Target, the reactive intermediate/imine deaminase from a Crocinitomicaceae bacterium: MKSKINIPNAPVPVGPYSQAVNYNGLIIASGQIGINPKTGILSSNSLESELNQIFENIDALLLASKLKRENILKCSIFLKNMDDFNEVNEIYSRFFEEPYPSRETVEVSRLPKDANIEISFIAGK

Starting design, a 67-residue minibinder: GNASISEEFRFSPEELREHVEYLKRLIRRARRRGLTVDQAMARASLMIAIFEMQMPAEELDAELRDQ

This is the structural model for those sequences.
């Protein structure tokens, strides 16, 4: 049976979805955009600021399940512009050590709040 | 279930120590890449706020700055 994950200081869902769910030790998380949970404002001054905020939000969801970044199994990256791929990839690499999560990256027409990047993940021990 | 949700925000002493040590590793990595300790801690502000719910802020701050 799945259970809902909810923690303080994480972005609150604005629709019919959970921030993350737990199923048999797997954490399946909704896509995260670079919204600062305290201000509700997208951190879009640079791709680096956007990614830093995304990973801060991801860290909060991981902590709610007592997990760490090393427990991430897969990331799905959604980009508004694939021309950003190399810069995003370089910054993204700073958040992980080997072995890296499996990954996919795709370009999309638009993201919520006109974000440039959205990342969802699956984690587990 | 519902008990799991409330328990997710309460670490056992062992779990809390494990995750504080993990945060120290993250700060060390940022420092090796050239960030100041202040910059590294700013990027971990949500994690720090969560840990401060279960341990003294002065104690946590001192440990993190020693990286």
């Amino acid at each position: 049976m799945k259970s809902k994950i909810n923690i303080p200081n994480a972005p609150v869902p604005v629709g019919p979805y959970s921030q993350a769910v737990n199923y048999n030790g797997l954490i399946i998380a909704s896509g995260q955009i670079g919204i600062n949970p305290k201000t509700g404002i997208l951190s879009s001054n640079s791709l680096e600021s956007e990614l830093n905020q995304i990973f801060e939000n991801i860290d909060a969801l991981l902590l709610a399940s007592k997990l760490k970044r090393e427990n991430i199994l897969k990331c799905s990256i959604f980009l508004k512009n694939m021309d950003d791929f190399n810069e995003v990839n370089e910054i993204y690499s700073r958040f992980f050590e080997e072995p890296y999560p499996s990954r996919e990256t795709v370009e999309v027409s638009r993201l919520p709040k006109d974000a440039n990047i959205e990342i969802s993940f699956i984690a587990g021990k | 279930g519902n008990a799991s949700i409330s328990e997710e925000f309460r670490f056992s002493p062992e779990e809390l120590r494990e995750h504080v040590e993990y945060l120290k590793r993250l700060i060390r990595r940022a420092r090796r890449r050239g960030l100041t300790v202040d910059q590294a801690m700013a990027r971990a502000s949500l994690m720090i706020a969560i840990f401060e719910m279960q341990m003294p802020a002065e104690e946590l701050d001192a440990e993190l700055r020693d990286q």

The site centred on a target helix where A60, L63 and A64 offered a nonpolar surface, next to P8 of an N-terminal loop. Polar N52, Q53, E56 and D59 lay earlier along that helix. Beyond its end came the target's charged K66, K68, R69 and E70, with the stretch from S93 to E97 nearby.

Nothing was tested at the bench; all structures and effects on binding were computed. The starting binder had no reliable placement on the target.

## Design 1

Y22→L + R33→Q removed an aromatic ring and a positive charge from the binder's first helix, where neither old residue had assignable contacts. Applied to this binder, the pair yielded a looser predicted binder. The variant could not be placed reliably either, so no contact explained the decline.

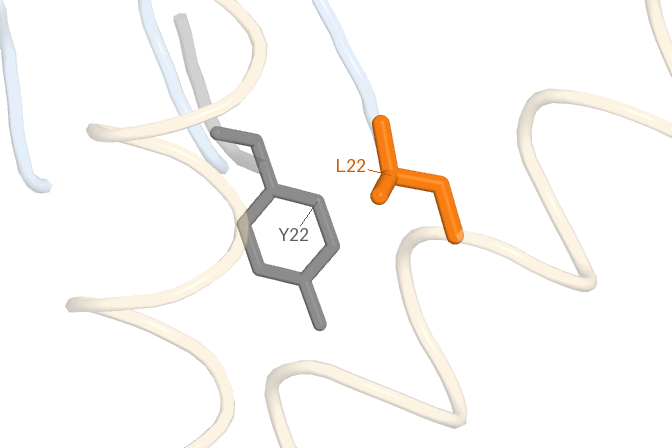
Overlay at Y22→L, with the old side chain gray and the new one orange; target residues, blue in these close-ups, are too distant to appear here. Dashes in these pictures mark polar contacts in a single prediction; only those that persist from model to model count as bonds in the text.

## Design 2

G1→F + E18→K put a ring on the binder's N-terminus and reversed a charge in helix 1, again at positions without known partners. With the running best as the baseline, this lowered predicted affinity. The docking remained uncertain, and so did the cause.

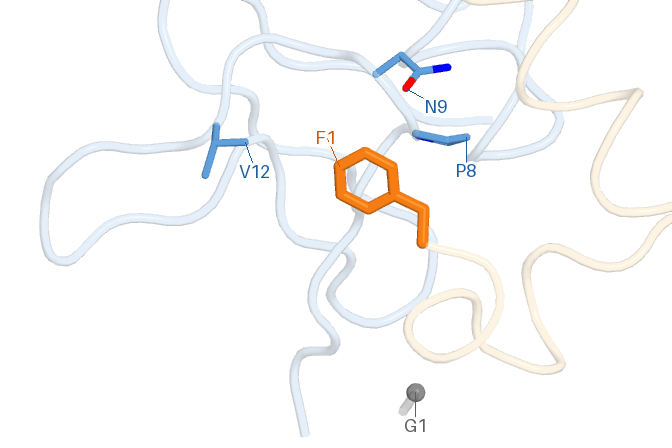
Overlay at G1→F, with target P8, N9 and V12.

## Design 3

E8→L + R10→D changed two charged residues in the loop before helix 1, neither with a defined contact. For this variant, computed affinity declined. No dependable complex emerged to show why.

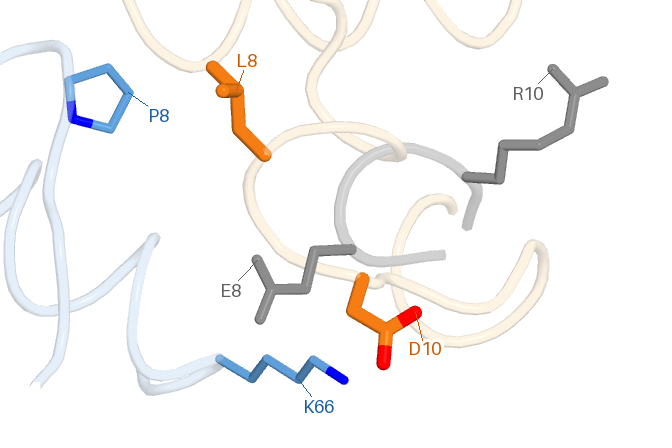
Overlay at E8→L + R10→D, with target P8 and K66.

## Design 4

Next came L26→I + R29→Y, at two helix 1 positions whose partners were likewise undefined. Predicted affinity worsened. There was still no trustworthy interface to interpret, and the starting sequence remained the running best.

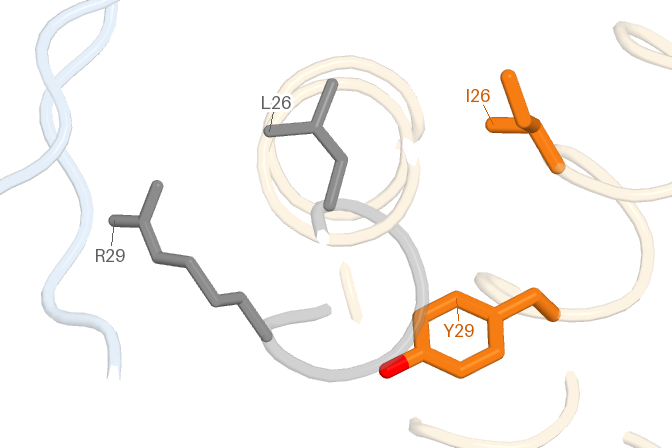
Overlay at L26→I + R29→Y, with no target residue near enough to draw.

## Design 5

F9→Y + R33→Q added a hydroxyl to a loop phenylalanine and repeated the helix 1 glutamine; neither old residue had established contacts. The pair yielded a tighter predicted binder and became the running best.

The binder now docked convincingly. Y9 lay against target P8, L63 and A64, while Q33 rested on target R94 and hydrogen-bonded to its backbone. Since R33→Q had also appeared in design 1, either Y9 supplied the benefit or losing Y22 had masked the glutamine's contribution; the two could also have worked together.

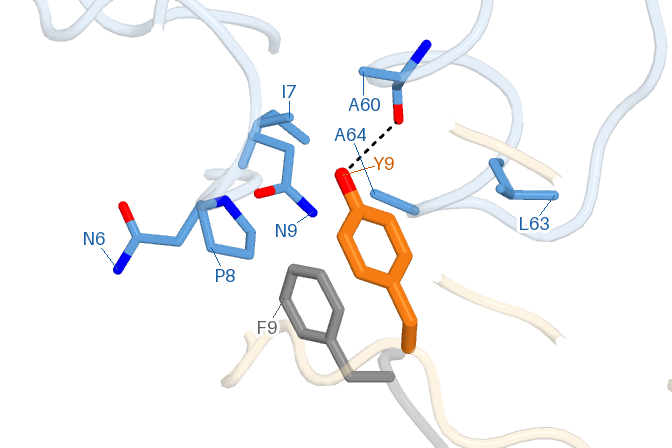
F9→Y among target N6 to N9, A60, L63 and A64.

## Design 6

E15→Y + Y22→Q altered two contacts of helix 1. E15 had formed a salt bridge with target K66, and Y22 had leaned on target K68 while hydrogen-bonding to the backbone of target R69. Against the running best, the substitutions sharply lowered predicted affinity.

The binder lost its defined placement. Tyrosine could not supply glutamate's charge, nor glutamine a broad face for the lysine's aliphatic stem, and either loss may have been responsible.

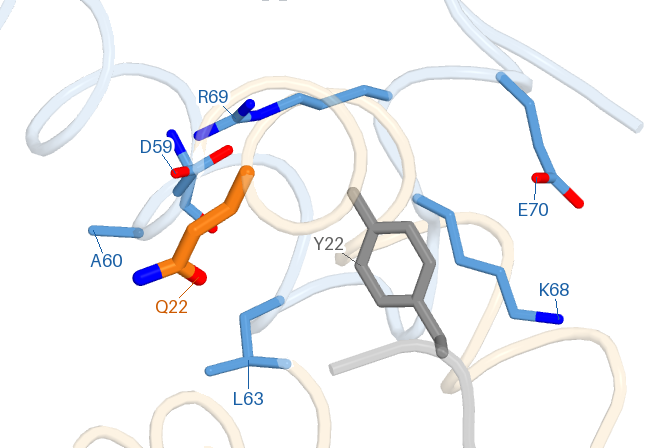
Overlay at Y22→Q, with target D59, A60, L63, K68, R69 and E70.

## Design 7

N2→P + S45→R changed the N-terminal loop and helix 2, where neither residue had touched the target consistently. For this variant, predicted affinity improved, and both substitutions were carried forward.

R45 hydrogen-bonded to target Q53 and formed a salt bridge with target E56; elsewhere, binder H19 settled against target L63. Arginine's reach and charge were the likeliest explanation, although P2, which made no steady contact, was not tested separately.

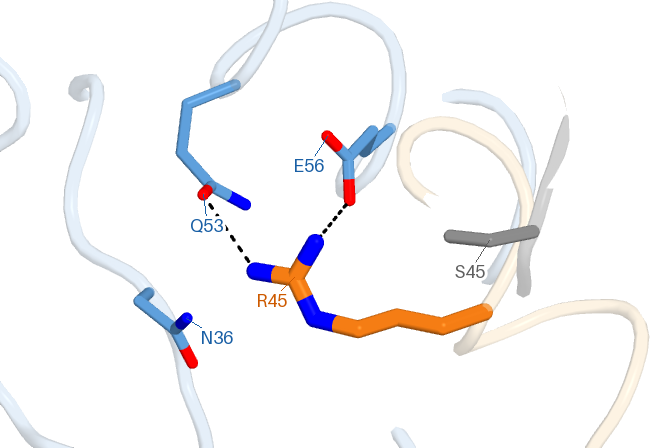
S45→R beside target N36, Q53 and E56.

## Design 8

R45→F + I50→M, both in helix 2, replaced the arginine that engaged target Q53 and E56 and an isoleucine nestled among target P8, A60 and L63. The pair yielded a much looser predicted binder.

No reliable docking survived. Phenylalanine could make neither of arginine's polar bonds, and flexible methionine may have fitted the nonpolar patch less well than compact, branched isoleucine.

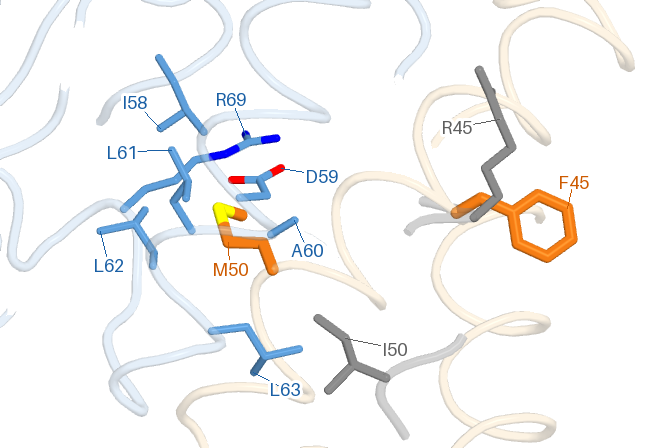
Overlay at R45→F + I50→M, with target I58 to L63 and R69.

## Design 9

F51→L + M53→E sat late in helix 2, where F51 had contacted target L63 and M53 had only grazed target P8. Relative to the running best, the pair greatly raised predicted affinity, and it was kept.

L51 still met target L63, while E53 had no persistent partner in this model. Binder L46 gained contact with target E56, and Y9 lost its contact with target L63. The smaller leucine may have let the helix seat better, with glutamate suiting an exposed position, but these modest shifts did not fully explain so large a gain.

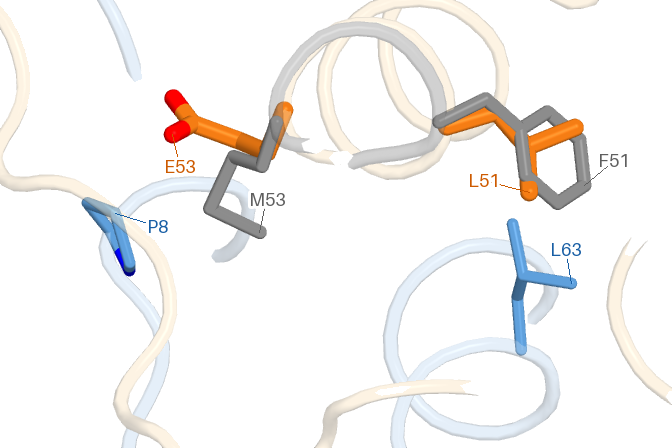
F51→L + M53→E near target P8 and L63.

## Design 10

Y9→M + M47→F changed the loop and helix 2. By now Y9 hydrogen-bonded to the backbone of target K4 and N6 and touched target I5, I7 and A64, while M47 lay on target D59 and L63. For this variant, computed affinity declined steeply.

The complex became too uncertain to read. Methionine lacked the ring and hydroxyl of Y9, and a rigid phenylalanine at 47 might have crowded the target helix; their effects could not be separated.

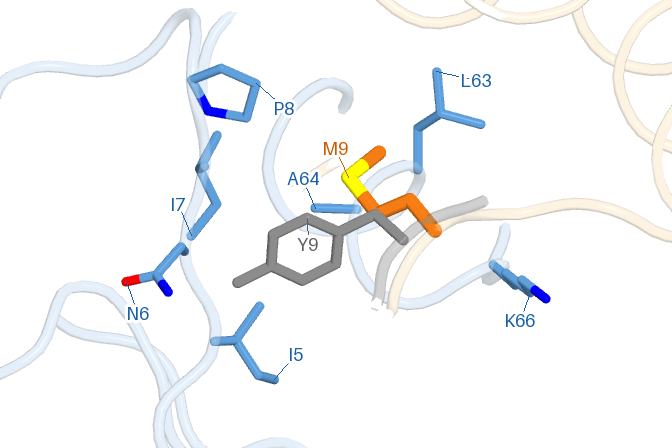
Y9→M with target I5 to P8, L63, A64 and K66.

## Design 11

E18→Q + H19→Y changed neighbours in helix 1. E18 had formed a salt bridge with target K68; H19 had touched target L63, K66 and K68 and hydrogen-bonded to the K66 backbone. Predicted affinity was roughly maintained, and the running best stood.

Q18 made no steady contact, whereas Y19 kept the histidine's partners and added a hydrogen bond to the backbone of target L67. A loss and a gain may have cancelled, or both may have mattered little.

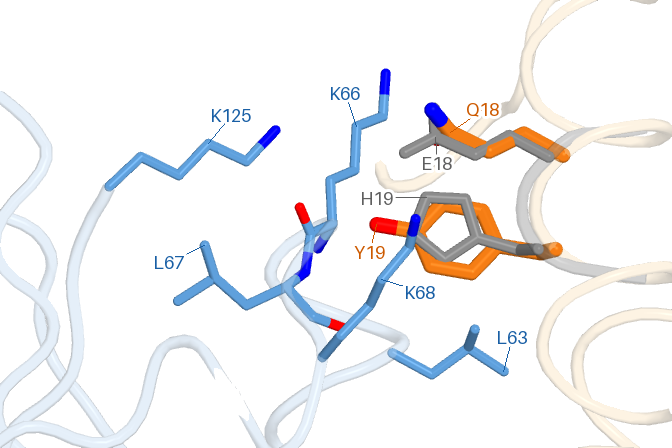
E18→Q + H19→Y with target L63, K66, L67 and K68.

## Design 12

Y9→L + E15→L replaced the loop tyrosine bonded to the backbone of target K4 and N6, and the helix 1 glutamate paired with target K66. The substitutions yielded a far looser predicted binder.

Again the binder had no dependable placement. Leucine could reproduce neither the hydrogen bonds nor the salt bridge. Together with designs 6 and 10, this suggested that nonpolar bulk was not enough here, though neither position was ever changed alone.

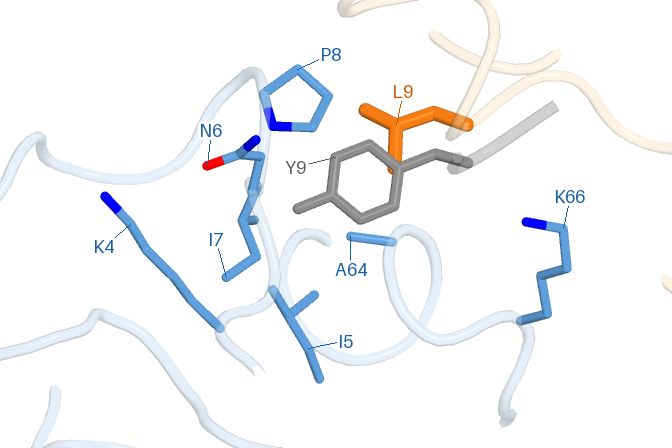
Y9→L with target K4 to P8, A64 and K66.

## Design 13

S6→P + H19→F changed a loop serine with no steady partner and the histidine lying against target L63, K66 and K68. With the running best as the baseline, the pair raised predicted affinity and was carried forward.

F19 kept all three neighbours without the hydrogen bond to the target K66 backbone, implying that the position mainly needed a ring against the leucine and the lysine stems. P6 made no lasting contact, but could have helped by stiffening the loop.

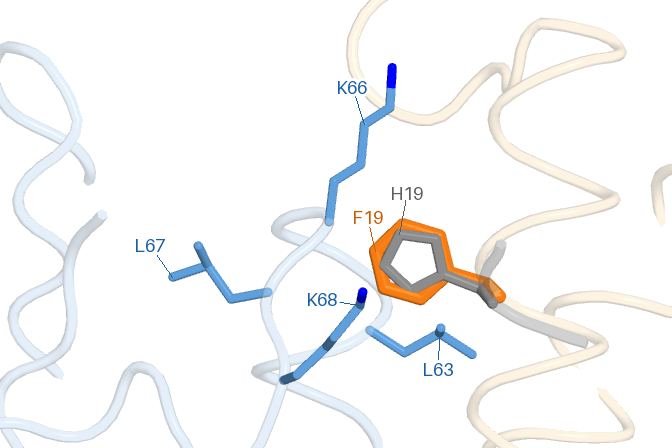
H19→F with target L63, K66, L67 and K68.

## Design 14

F11→M + R45→Y replaced a loop phenylalanine resting on target L63 and K66, and the arginine bonded to target Q53 and E56. For this variant, predicted affinity fell sharply.

M11 kept the same partners, but Y45 merely brushed target K38 and E56. Binder Y9 gained contact with target A64, while R29 lost its hydrogen bond to the target F95 backbone. As in design 8, trading arginine's polar bonds for an aromatic ring was the probable cost, though M11 may have contributed.

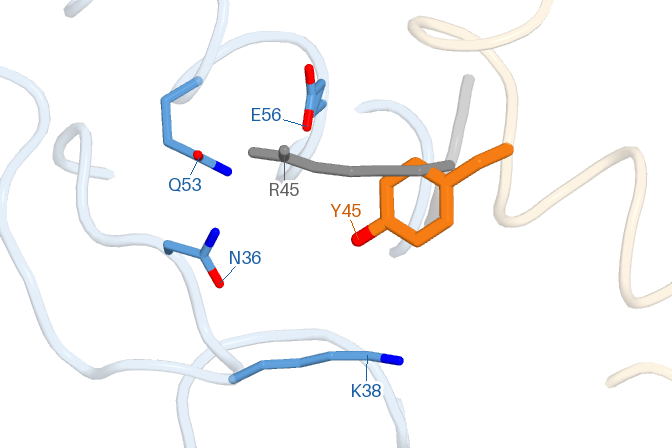
R45→Y with target N36, K38, Q53 and E56.

## Design 15

V37→L + Q39→E came early in helix 2, where neither residue had engaged the target steadily. Expected affinity was about the same, and the pair was not kept. The new side chains found no partners either, which probably explained why the extra bulk and charge were tolerated.

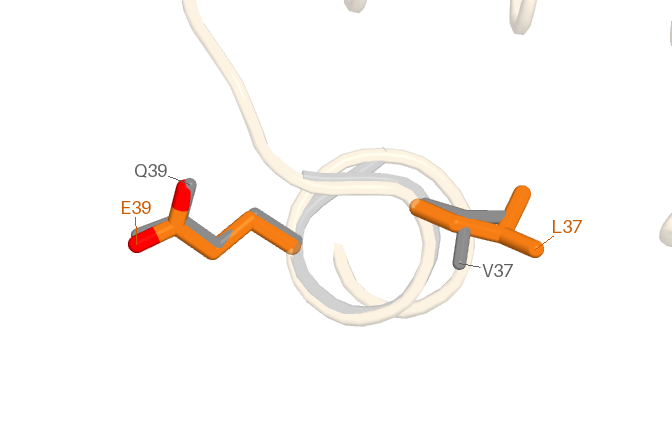
V37→L + Q39→E, with no target residue close enough to show.

## Design 16

D38→E + D66→S changed aspartates in helices 2 and 3, both without regular target contact. The result was a binder predicted to be about equivalent to the running best, which stayed in place. E38 and S66 also remained out of the interface, so they presumably had little to gain or lose.

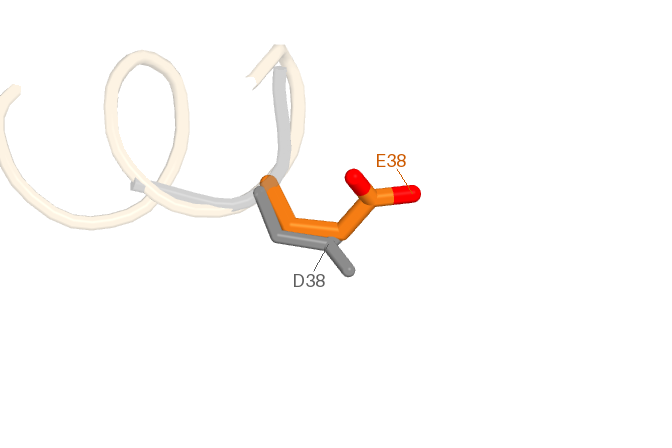
D38→E, with no target residue within drawing distance.

## Design 17

R43→Y + I50→R altered helix 2, where R43 had touched target N52 and I50 had covered target P8, A60 and L63. Compared with the running best, the pair greatly lowered predicted affinity.

Y43 hydrogen-bonded to target R94 and, through its own backbone, to target R69, while R50 retained only target L63. Binder R29 and Q33 lost backbone bonds to target F95 and R94 respectively; R29 picked up the backbone of target S93, and L46 reached target N9. The binder seemed to have shifted, plausibly because a charged arginine suited the nonpolar patch poorly, although Y43 could also have moved it.

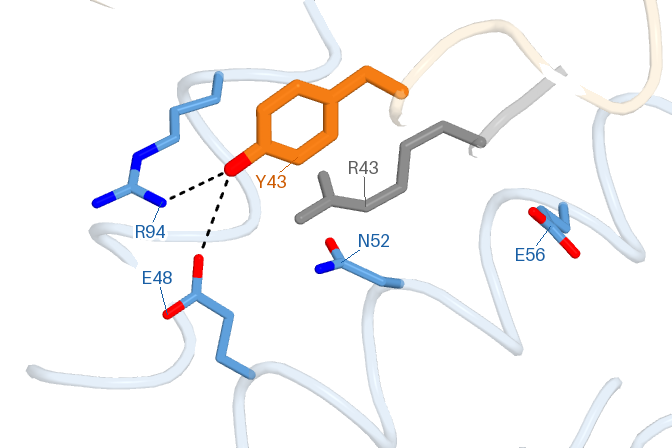
R43→Y with target E48, N52, E56 and R94.

## Design 18

L46→F + L51→F enlarged two helix 2 leucines. L46 had fitted among target P37, E56, N57 and A60, and L51 against target L63. For this variant, modelled affinity declined steeply.

F46 now touched target N9, A60 and L63, while F51 stayed on L63. Binder P6 and E8 gained contacts around target P8, but R29 and Q33 again lost their bonds to the backbone of target F95 and R94. The rings probably pushed the binder out of register, consistent with the gain that accompanied L51 in design 9.

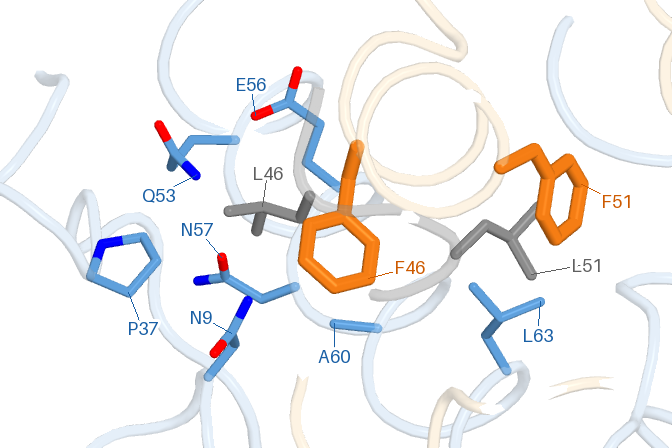
L46→F + L51→F with target N9, P37, E56, N57, A60 and L63.

## Design 19

R29→K + E53→M changed helices 1 and 2. R29 had hydrogen-bonded to the backbone of target R94, F95 and F96 and formed a salt bridge with target E97, despite the like charge of target R69 nearby. E53 by now hydrogen-bonded to target N9. Predicted affinity was essentially maintained, and the running best was unchanged.

K29 preserved everything except the bond to target F95, and M53 lay on target P8 instead. Lysine apparently did most of arginine's work. The tolerated return of M53 also hinted that L51 had mattered more in design 9.

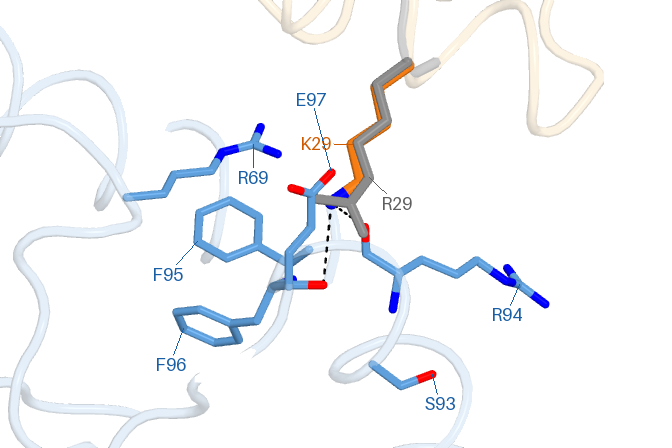
R29→K with target R69 and S93 to E97.

## The best design and what the target favored

The best design overall was design 13: GPASIPEEYRFSPEELREFVEYLKRLIRRARRQGLTVDQAMARARLMIAILEEQMPAEELDAELRDQ

It carried N2→P + S6→P + F9→Y + H19→F + R33→Q + S45→R + F51→L + M53→E, had a confidently modelled interface, and was predicted to bind far better than the start.

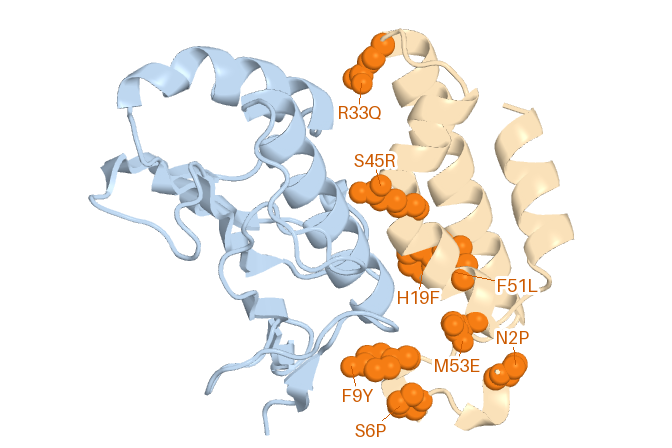
The whole final complex, with the target pale blue, the binder pale orange and side chains that differ from the start as orange spheres.

The predictions favored moderately sized nonpolar side chains against the target helix around A60 and L63: binder L46, M47, I50 and L51, flanked by the rings of F11 and F19. Around that core they favored complementary charges, with binder R45 facing target Q53 and E56, and E15 facing target K66. The salt bridge from E18 to target K68 appeared more dispensable.

Exposed target backbone offered further anchors. The favored partners were tyrosine at binder position 9 for target N6, tyrosine at 22 for target R69, and arginine or lysine at 29, together with Q33, for the target stretch from R94 to E97.

The predictions disfavored aromatics at 45, extra bulk or charge in the helix 2 core, and removal of Y9, E15 or Y22, while binder positions 37, 38, 39 and 66 tolerated the changes tried. Because every substitution came in a pair, these preferences remained inferences, best supported where different designs agreed.